# An antibody Fv against a Solirubrobacter KTSC domain-containing protein

The starting design was an antibody Fv set against a KTSC domain-containing protein from Solirubrobacter. Its VH loops lay over a helical part of the target, while its VL loops reached from there onto the neighbouring strands. All structures and binding outcomes described here were computed, not measured.

Target: MTTSTTSTRELAHRRNDGLDIRLLWDAETDRVRVALHDAKTGEGFEVEVGPGERALDVFHHPFAYAAFRDAARKRSREYAGAA

Starting design: VH: EVQLQESGPSLVKPSQTLSLTCSVTGDSITSDAWSWIRKFPGNKLEYMGYIFSGGGTLYHPSLKSRISITRDTSKNQYYLQLNSVTTEDTATYYCARLDLDYWGQGTSVTVSS VL: DIVLTQSPATLSVTPGDSVSLSCRASQSGDSVLHWYQQKSHESPRLLIKYTSTLHSGIPSRFSGSGSGTDFTLSINSVETEDFGMYFCQQESISSITFGGGTKLEIK

Modelled complex:
């Protein structure tokens, strides 16, 4: 079974300047994520809404949360490299 | 309606820590993300960093070694600490919701001997 | 980091003129662009979100447009209350940056 649109529901959607931003809920796992697609570049990213985070906060700030995830990942790698 | 108000000293000596408070009313600081911005003499704006609804923080790379943004959810306040200030940190400091749709009035801070 | 270049630095107009303020991004990409007004002795005021979405309470004479790296704030029939500084601001994974501003002043 692959992830399909039938298990994923769109809770919110906004579009501007070729950016297509969706708030998605997987009803089976109860996980929420924000998916961004940039039609201008064909690129994009996804950010999962984590513990203690509010879904609408992530939906309104996908770039900030993506940057936060990248920064946290860098810190973890630097610590692991030092050990 | 969301309202933000900065408070703290207007004069700080070089090498000291600048500490500012943002008091938020009309919204819980745990339901959104909150930022600090400063405007230098000459009208240059710099986004310093922010604190997310979950308490995580992200800082401008040039400030990463000196900046700390924290909060006290029981007081509905968040804070800026900027260590080891120099005269180049002289600016008007603003707190704002991350969307920058609500701003505080701004507080002028001069770093001088 | 994405550098935002605003032009002109100063734009002198007569009330009633229609004007366009330019903001150019150093690269196209996964980012969003917003516009702010700041009058003397006031805090910045959000005008336009996401290139073209008018913020609540902002007069309809303000509009935003753009694509790729070129963005424009337009004011249809400038009023005396509109004079002041205008800033564009981008948000991307790598950074949040402001343009250098355009001063809109009376001719």
């Amino acid at each position: 079974m692959t992830t399909s649109t039938t298990s994923t529901r769109e809770l919110a959607h906004r579009r501007n300047d070729g950016l297509d931003i969706r708030l998605l809920w997987d009803a089976e796992t109860d996980r929420v994520r924000v998916a961004l697609h940039d039609a201008k570049t064909g690129e994009g990213f996804e950010v999962e809404v984590g513990p203690g985070e509010r879904a609408l906060d992530v939906f309104h700030h996908p770039f900030a949360y993506a940057a936060f995830r990248d920064a946290a990942r860098k810190r973890s790698r630097e610590y692991a490299g030092a050990a | 309606e969301v309202q933000l108000q900065e408070s703290g000293p207007s004069l700080v000596k070089p090498s000291q820590t600048l500490s500012l408070t943002c008091s938020v009313t009309g919204d819980s600081i745990t339901s959104d993300a909150w930022s600090w911005i400063r405007k230098f003499p000459g009208n240059k704006l710099e986004y310093m960093g922010y604190i997310f609804s979950g308490g995580g923080t992200l800082y401008h790379p040039s400030l990463k070694s000196r900046i700390s943004i924290t909060r006290d959810t029981s007081k509905n306040q968040y804070y800026l600490q900027l260590n080891s200030v120099t005269t180049e940190d002289t600016a008007t400091y603003y707190c704002a919701r991350l969307d920058l749709d609500y701003w505080g009035q701004g507080t002028s801070v001069t770093v001088s001997s | 980091d994405i550098v935002l270049t605003q032009s002109p630095a100063t734009l002198s107009v007569t009330p009633g003129d229609s004007v366009s303020l330019s903001c150019r991004a150093s690269q196209s990409g996964d980012s969003v662009l917003h516009w702010y007004q700041q009058k003397s002795h006031e805090s910045p005021r959000l005008l336009i979100k996401y290139t073209s979405t008018l913020h609540s309470g902002i007069p309809s004479r303000f509009s935003g447009s753009g694509s790729g790296t070129d963005f424009t704030l337009s004011i249809n029939s400038v009023e005396t209350e509109d004079f002041g500084m205008y800033f564009c601001q981008q948000e991307s994974i790598s950074s949040i940056t402001f343009g250098g501003g355009t001063k809109l002043e009376i001719k």

Numbering runs sequentially along each chain rather than following an antibody scheme. Binder residues are marked VH or VL, and the others belong to the target.

VH Y50, VH F52 and VH L58 covered the helix from A64 to F68, with CDR-H3 against H61. VL V32 and VL E91 met F63, and VL Y50 reached R14 and N16. VH D32 sat near D57, and VL D30 near D38 and E43, in both cases acid facing acid.

## CDR-L2 and the first loop of each chain

Round 1 tried VL Y50R, replacing a tyrosine that hydrogen-bonded to R14 and lay against both R14 and N16. With this replacement, the binder was predicted to bind worse, and the starting design stayed. The model gave no reliable placement, so the new contacts could not be read. A positive charge beside R14 may have been unfavorable, as may the loss of the ring.

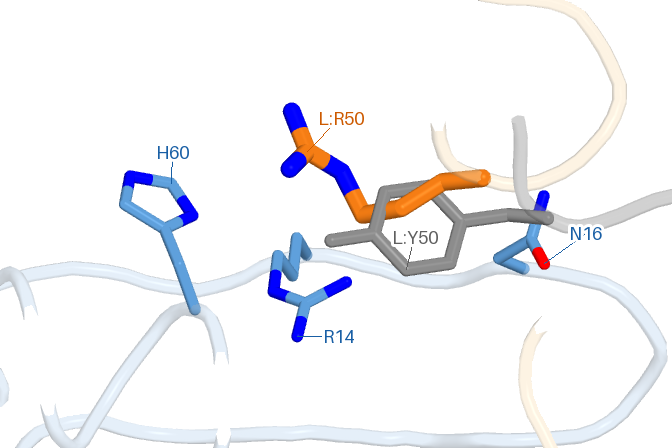
VL Y50R with target R14, N16 and H60, showing the old side chain in gray, the new one in orange and target residues in blue. These views use one predicted model apiece and draw its polar contacts as dashes; only those that persist from model to model count as bonds in the text.

Round 2 made VL S31M, where the serine only grazed L19 and F63. The variant gained predicted affinity and became the best design so far. Methionine also just brushed those residues, while VL I93 picked up F63 and VL T51 lost its packing against D17. A nonpolar side chain could suit these hydrophobic neighbours, but the contacts did not really explain the gain.

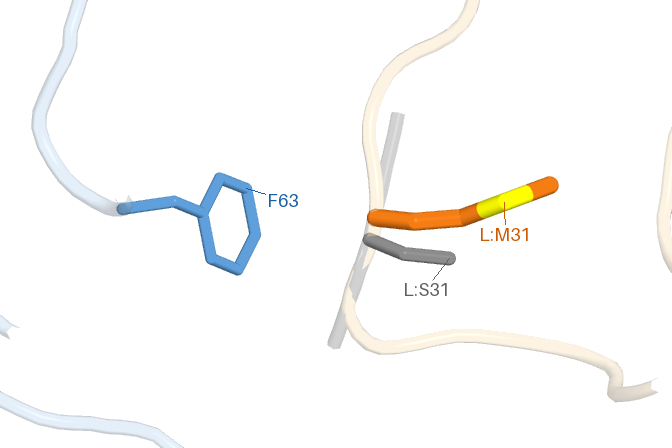
VL S31M with target F63.

Round 3 introduced VH A33P at an alanine in marginal contact with D57. The modelled complex appeared less stable than that of the best design so far, and alanine was kept. Proline skimmed D57 and Y65. Its rigid ring and missing backbone NH may have suited the loop poorly, though the contacts offered no clear cause.

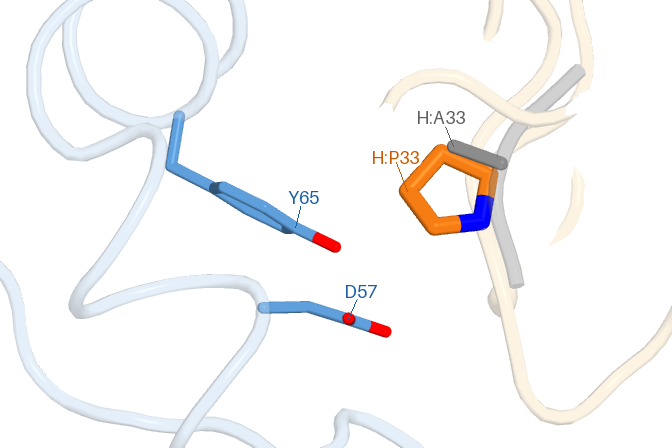
VH A33P with target D57 and Y65.

## CDR-H2 against the helix

In round 4, VH F52L replaced a phenylalanine resting on A64, Y65 and F68. The binder ended up binding better in the prediction, and leucine was carried forward with VL S31M. It held Y65 and F68 but gave up A64. Hydrogen bonds appeared from VH Y50 to the A64 backbone, from VH D32 to H61 and from the VH T30 backbone to R54, while VL D30 and VL Y50 lost some contacts on the strands. The smaller hydrophobe probably let VH settle more comfortably on the helix.

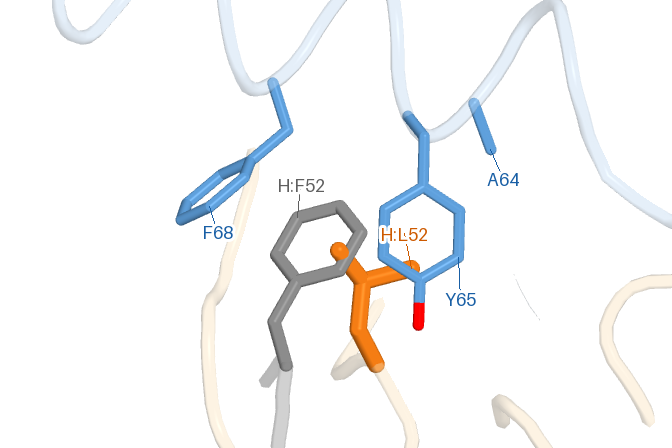
VH F52L with target A64, Y65 and F68.

Round 5 tested VH L58Q, at a leucine that now leaned on A67. The target was predicted to find this a looser partner, so leucine remained. Glutamine touched both A67 and F68 and hydrogen-bonded to the A67 backbone. Those additions may not have repaid the cost of taking a polar amide out of water and laying it on a nonpolar surface.

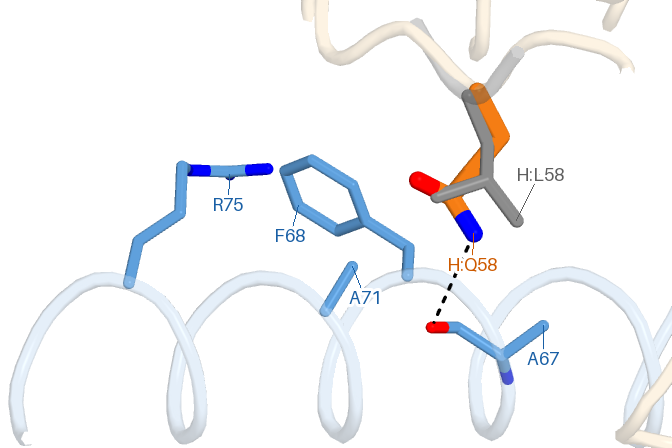
VH L58Q with target A67, F68, A71 and R75.

Round 6 made VH L52N, exchanging the leucine that lay against Y65 and F68. Relative to the best design so far, this seemed to strongly disfavor complex formation in the model, and it was discarded. Asparagine kept Y65 but lost F68. Despite some new contacts elsewhere, the hydrogen bonds from VH D32 to H61, VH S53 to D57 and VL Y50 to R14 disappeared. Since asparagine is close to leucine in size, its polarity was the likely problem against these aromatic rings.

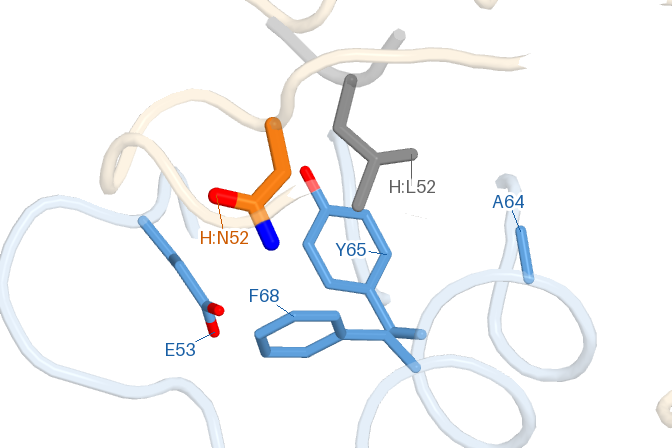
VH L52N with target E53, A64, Y65 and F68.

## The tyrosines of VL and VH

Round 7 tried VL Y50L, with the tyrosine still hydrogen-bonded to R14 and in contact with N16. The binder was expected to bind worse with leucine, which was not retained. It preserved the N16 contact but had no way to bond to R14. VL T53 gained a hydrogen bond to N16, and VH T30 lost its bond to R54. Hydrophobic bulk alone apparently could not stand in for tyrosine.

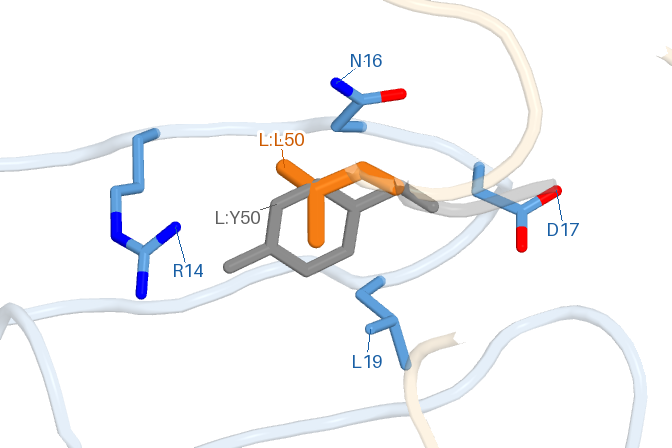
VL Y50L with target R14, N16, D17 and L19.

Round 8 put VL Y50N in place of the same tyrosine and its contacts with R14 and N16. This variant lost predicted affinity, and tyrosine stayed. Asparagine met N16 without bonding to R14. The VL D30 backbone gained a bond to D38, but those from VH T30 to R54 and VH D32 to H61 were lost. Taken together, the replacements here suggested a need for a long, uncharged side chain with a polar tip able to reach R14.

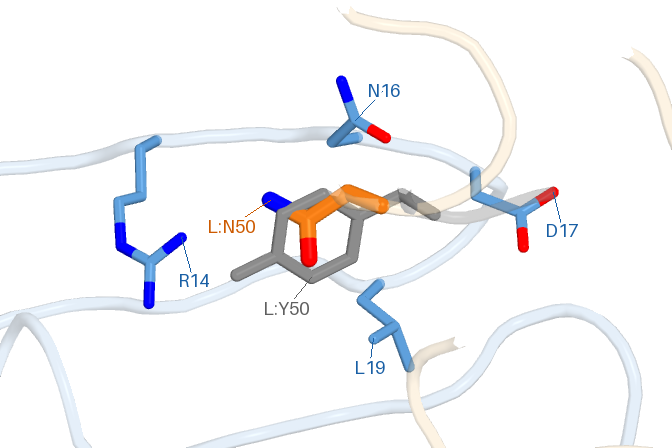
VL Y50N with target R14, N16, D17 and L19.

Round 9 moved to VH Y50M. This tyrosine sat against A64 and hydrogen-bonded to its backbone. The computed complex appeared less stable than that of the best design so far, which was unchanged. Methionine kept the packing but not the bond, and VH D32 lost its bond to H61. New contacts from VH A33 to D57 and VH S53 to R54 seemingly did not compensate, pointing to a role for the tyrosine hydroxyl.

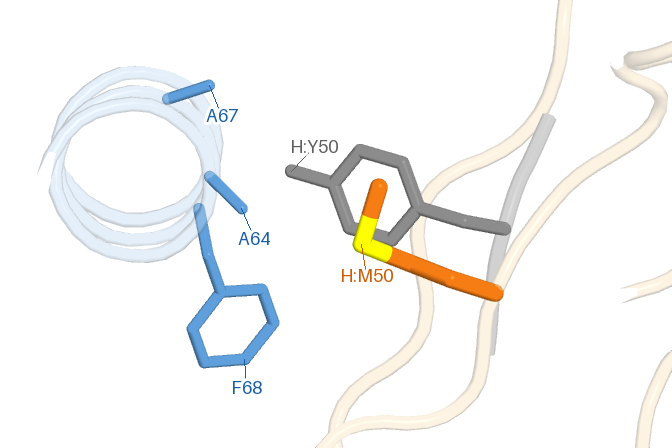
VH Y50M with target A64, A67 and F68.

## CDR-L1 beside the strands

Round 10 made VL G29S, at a glycine on the fringe of D38 and T41. Predicted binding ended up about as good as before, and glycine was kept. Serine only grazed E43, probably too remote from the interface to contribute.

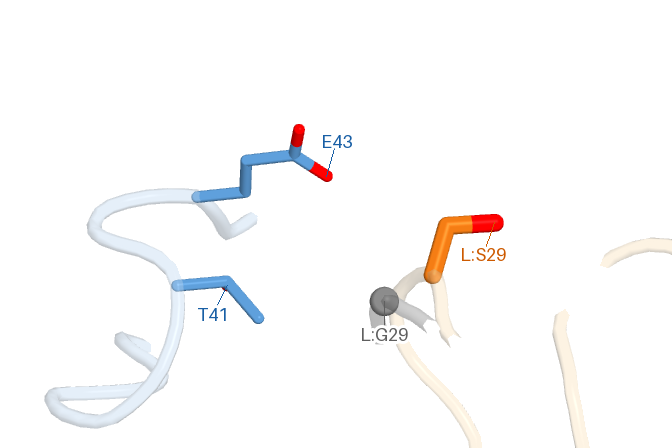
VL G29S with target T41 and E43.

Round 11 tested VL D30I. The aspartate touched E43 and hydrogen-bonded to the G44 backbone, but its charge lay close to those of D38 and E43. The target was predicted to find the variant a tighter partner, and it became the best design so far. Isoleucine gave up the hydrogen bond and nestled against E43, G44, F45 and F63. It probably both relieved repulsion and added hydrophobic contact, although this single replacement could not separate the two effects.

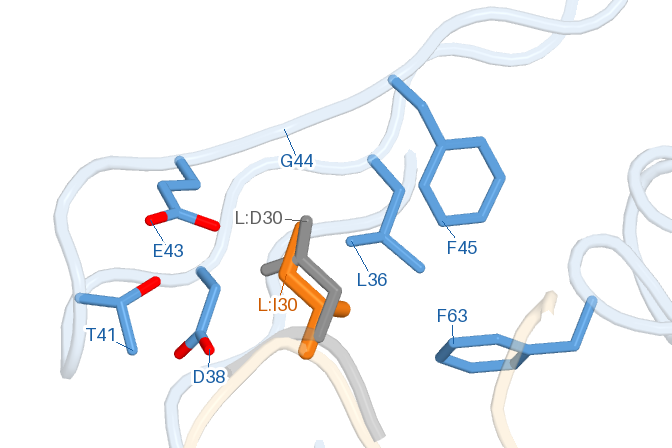
VL D30I with target L36, D38, T41, E43, G44, F45 and F63.

## The VH loops around the helix

Round 12 introduced VH L58V at the leucine beside A67. In the model it seemed to leave complex formation essentially unaffected, so leucine stayed. Valine contacted F68 instead, and VL I93 lost touch with A67. Set beside the glutamine result, this suggested that nonpolar character mattered more here than exact shape.

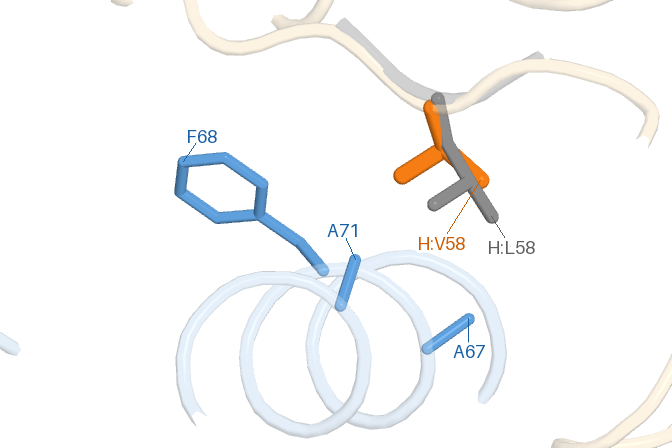
VH L58V with target A67, F68 and A71.

Round 13 tried VH S31R, where serine made only glancing contact with R54 and D57. The binder was predicted to bind about equally well, and the replacement was not taken up. Arginine stayed just as peripheral and formed no salt bridge with D57, which may be why its charge made little difference.

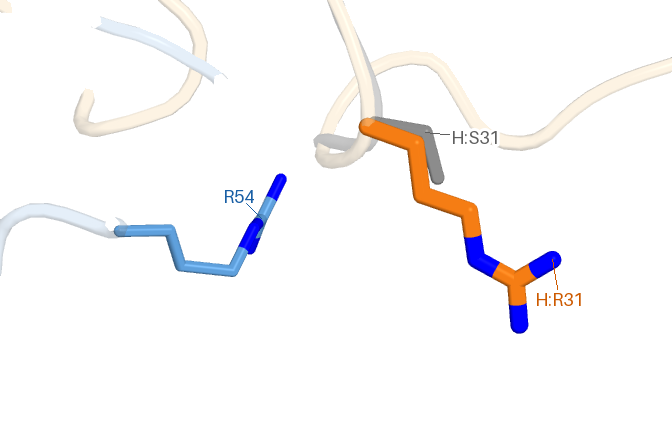
VH S31R with target R54.

Round 14 made VH L98Y, replacing a CDR-H3 leucine that rested on H61. The variant roughly kept its predicted affinity, and leucine was retained. Tyrosine covered both H61 and A64, but neighbouring VH D99 lost its hydrogen bond to H61. The gain and loss may have cancelled.

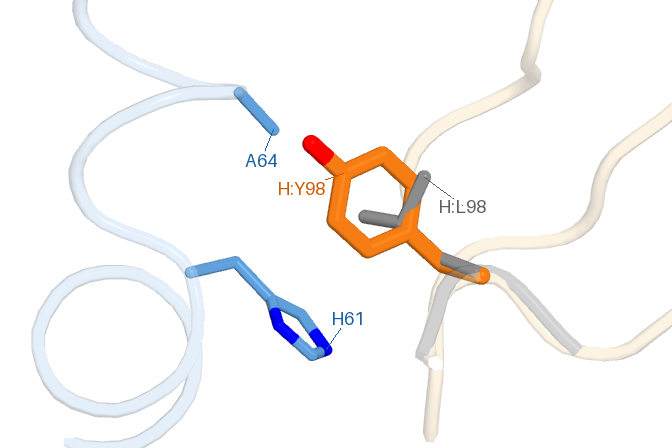
VH L98Y with target H61 and A64.

Round 15 tested VH G56P at a glycine that just brushed F68. The modelled complex appeared about as stable as that of the best design so far, and glycine remained. Proline made fuller contact with F68, but any benefit was perhaps too small to register or was offset by the constraint on the backbone.

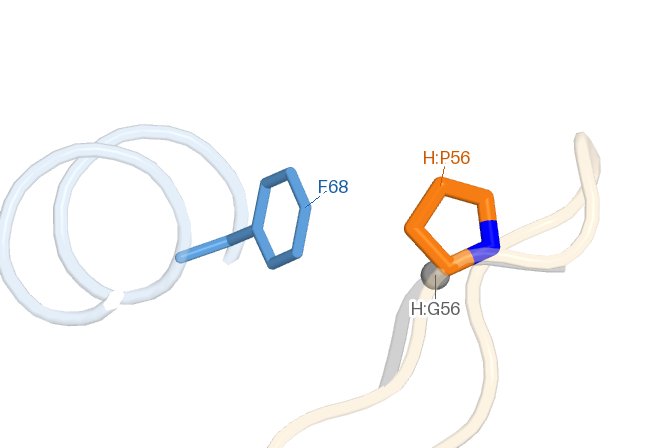
VH G56P with target F68.

Round 16 repeated VH L52N, now with VL D30I present and the leucine still against Y65 and F68. The binder ended up binding far worse in the prediction, and leucine stayed. Asparagine again held Y65 and lost F68. The bonds from VH T30 to R54 and VH D32 to H61 also went, as did the packing of VL T51 against D17. The recurrence supported the idea that this aromatic patch needs a hydrophobic partner.

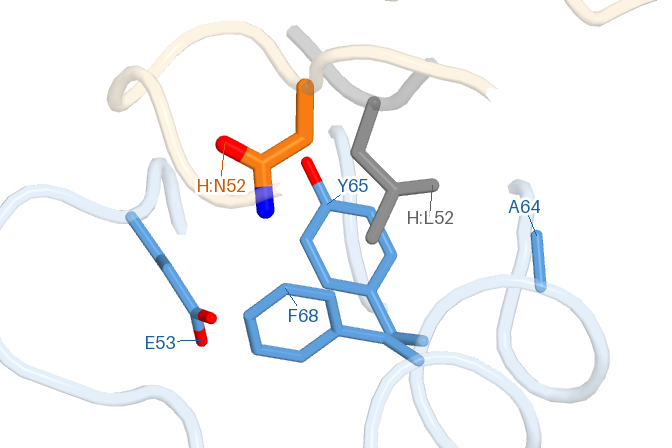
VH L52N with target E53, A64, Y65 and F68.

## CDR-L1 at F63

Round 17 made VL V32T, at a valine lying against F63. The target was expected to find this an essentially unchanged partner, and valine was kept. Threonine preserved the contact, probably because it has nearly the same branched shape and still offers a methyl group.

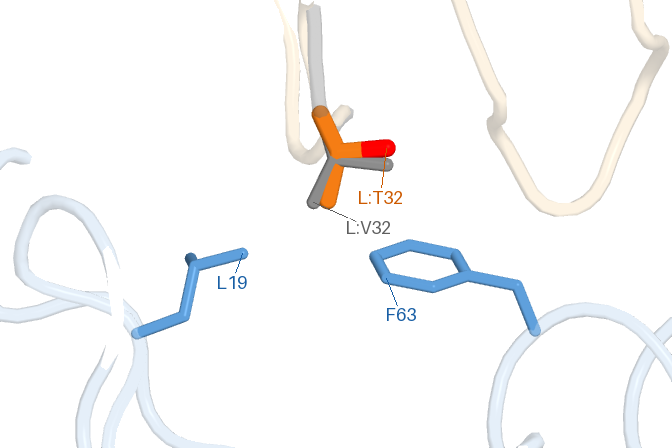
VL V32T with target L19 and F63.

## The whole interface

The best design overall carried VL S31M + VH F52L + VL D30I. It was predicted to bind far better than the starting design, and its interface was modelled with confidence.

Final design: VH: EVQLQESGPSLVKPSQTLSLTCSVTGDSITSDAWSWIRKFPGNKLEYMGYILSGGGTLYHPSLKSRISITRDTSKNQYYLQLNSVTTEDTATYYCARLDLDYWGQGTSVTVSS VL: DIVLTQSPATLSVTPGDSVSLSCRASQSGIMVLHWYQQKSHESPRLLIKYTSTLHSGIPSRFSGSGSGTDFTLSINSVETEDFGMYFCQQESISSITFGGGTKLEIK

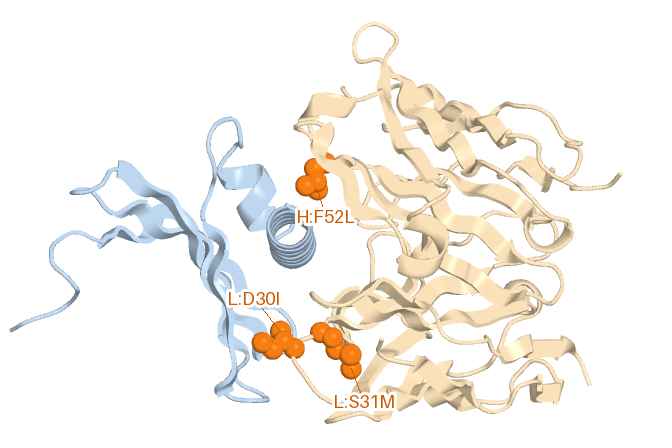
The whole final complex, with the target in pale blue, the binder in pale orange and side chains that differ from the start as orange spheres.

The predictions favored hydrophobic cover for the target's aromatic residues. Against Y65 and F68, VH 52 did best as leucine, ahead of phenylalanine and far ahead of asparagine, while nearby VH 58 accepted leucine or valine. On the other side, isoleucine at VL 30 joined VL I93 against F45 and met F63, where VL 32 could be valine or threonine. Methionine was preferred to serine at VL 31, for reasons that remained unclear.

They also favored tyrosine at both VL 50 and VH 50, where it combined packing with a hydrogen bond to R14 or the A64 backbone, respectively. Polar contacts from VH to R54, D57 and H61, and from VL T51 to D17, completed the modelled interface. VL 29, VH 31, VH 56 and VH 98 tolerated the replacements tried without gaining from them. On these predictions, a binder should avoid an acid facing D38 and E43, polar amides at VH 52 and VH 58, proline at VH 33, and the loss of either of those tyrosines.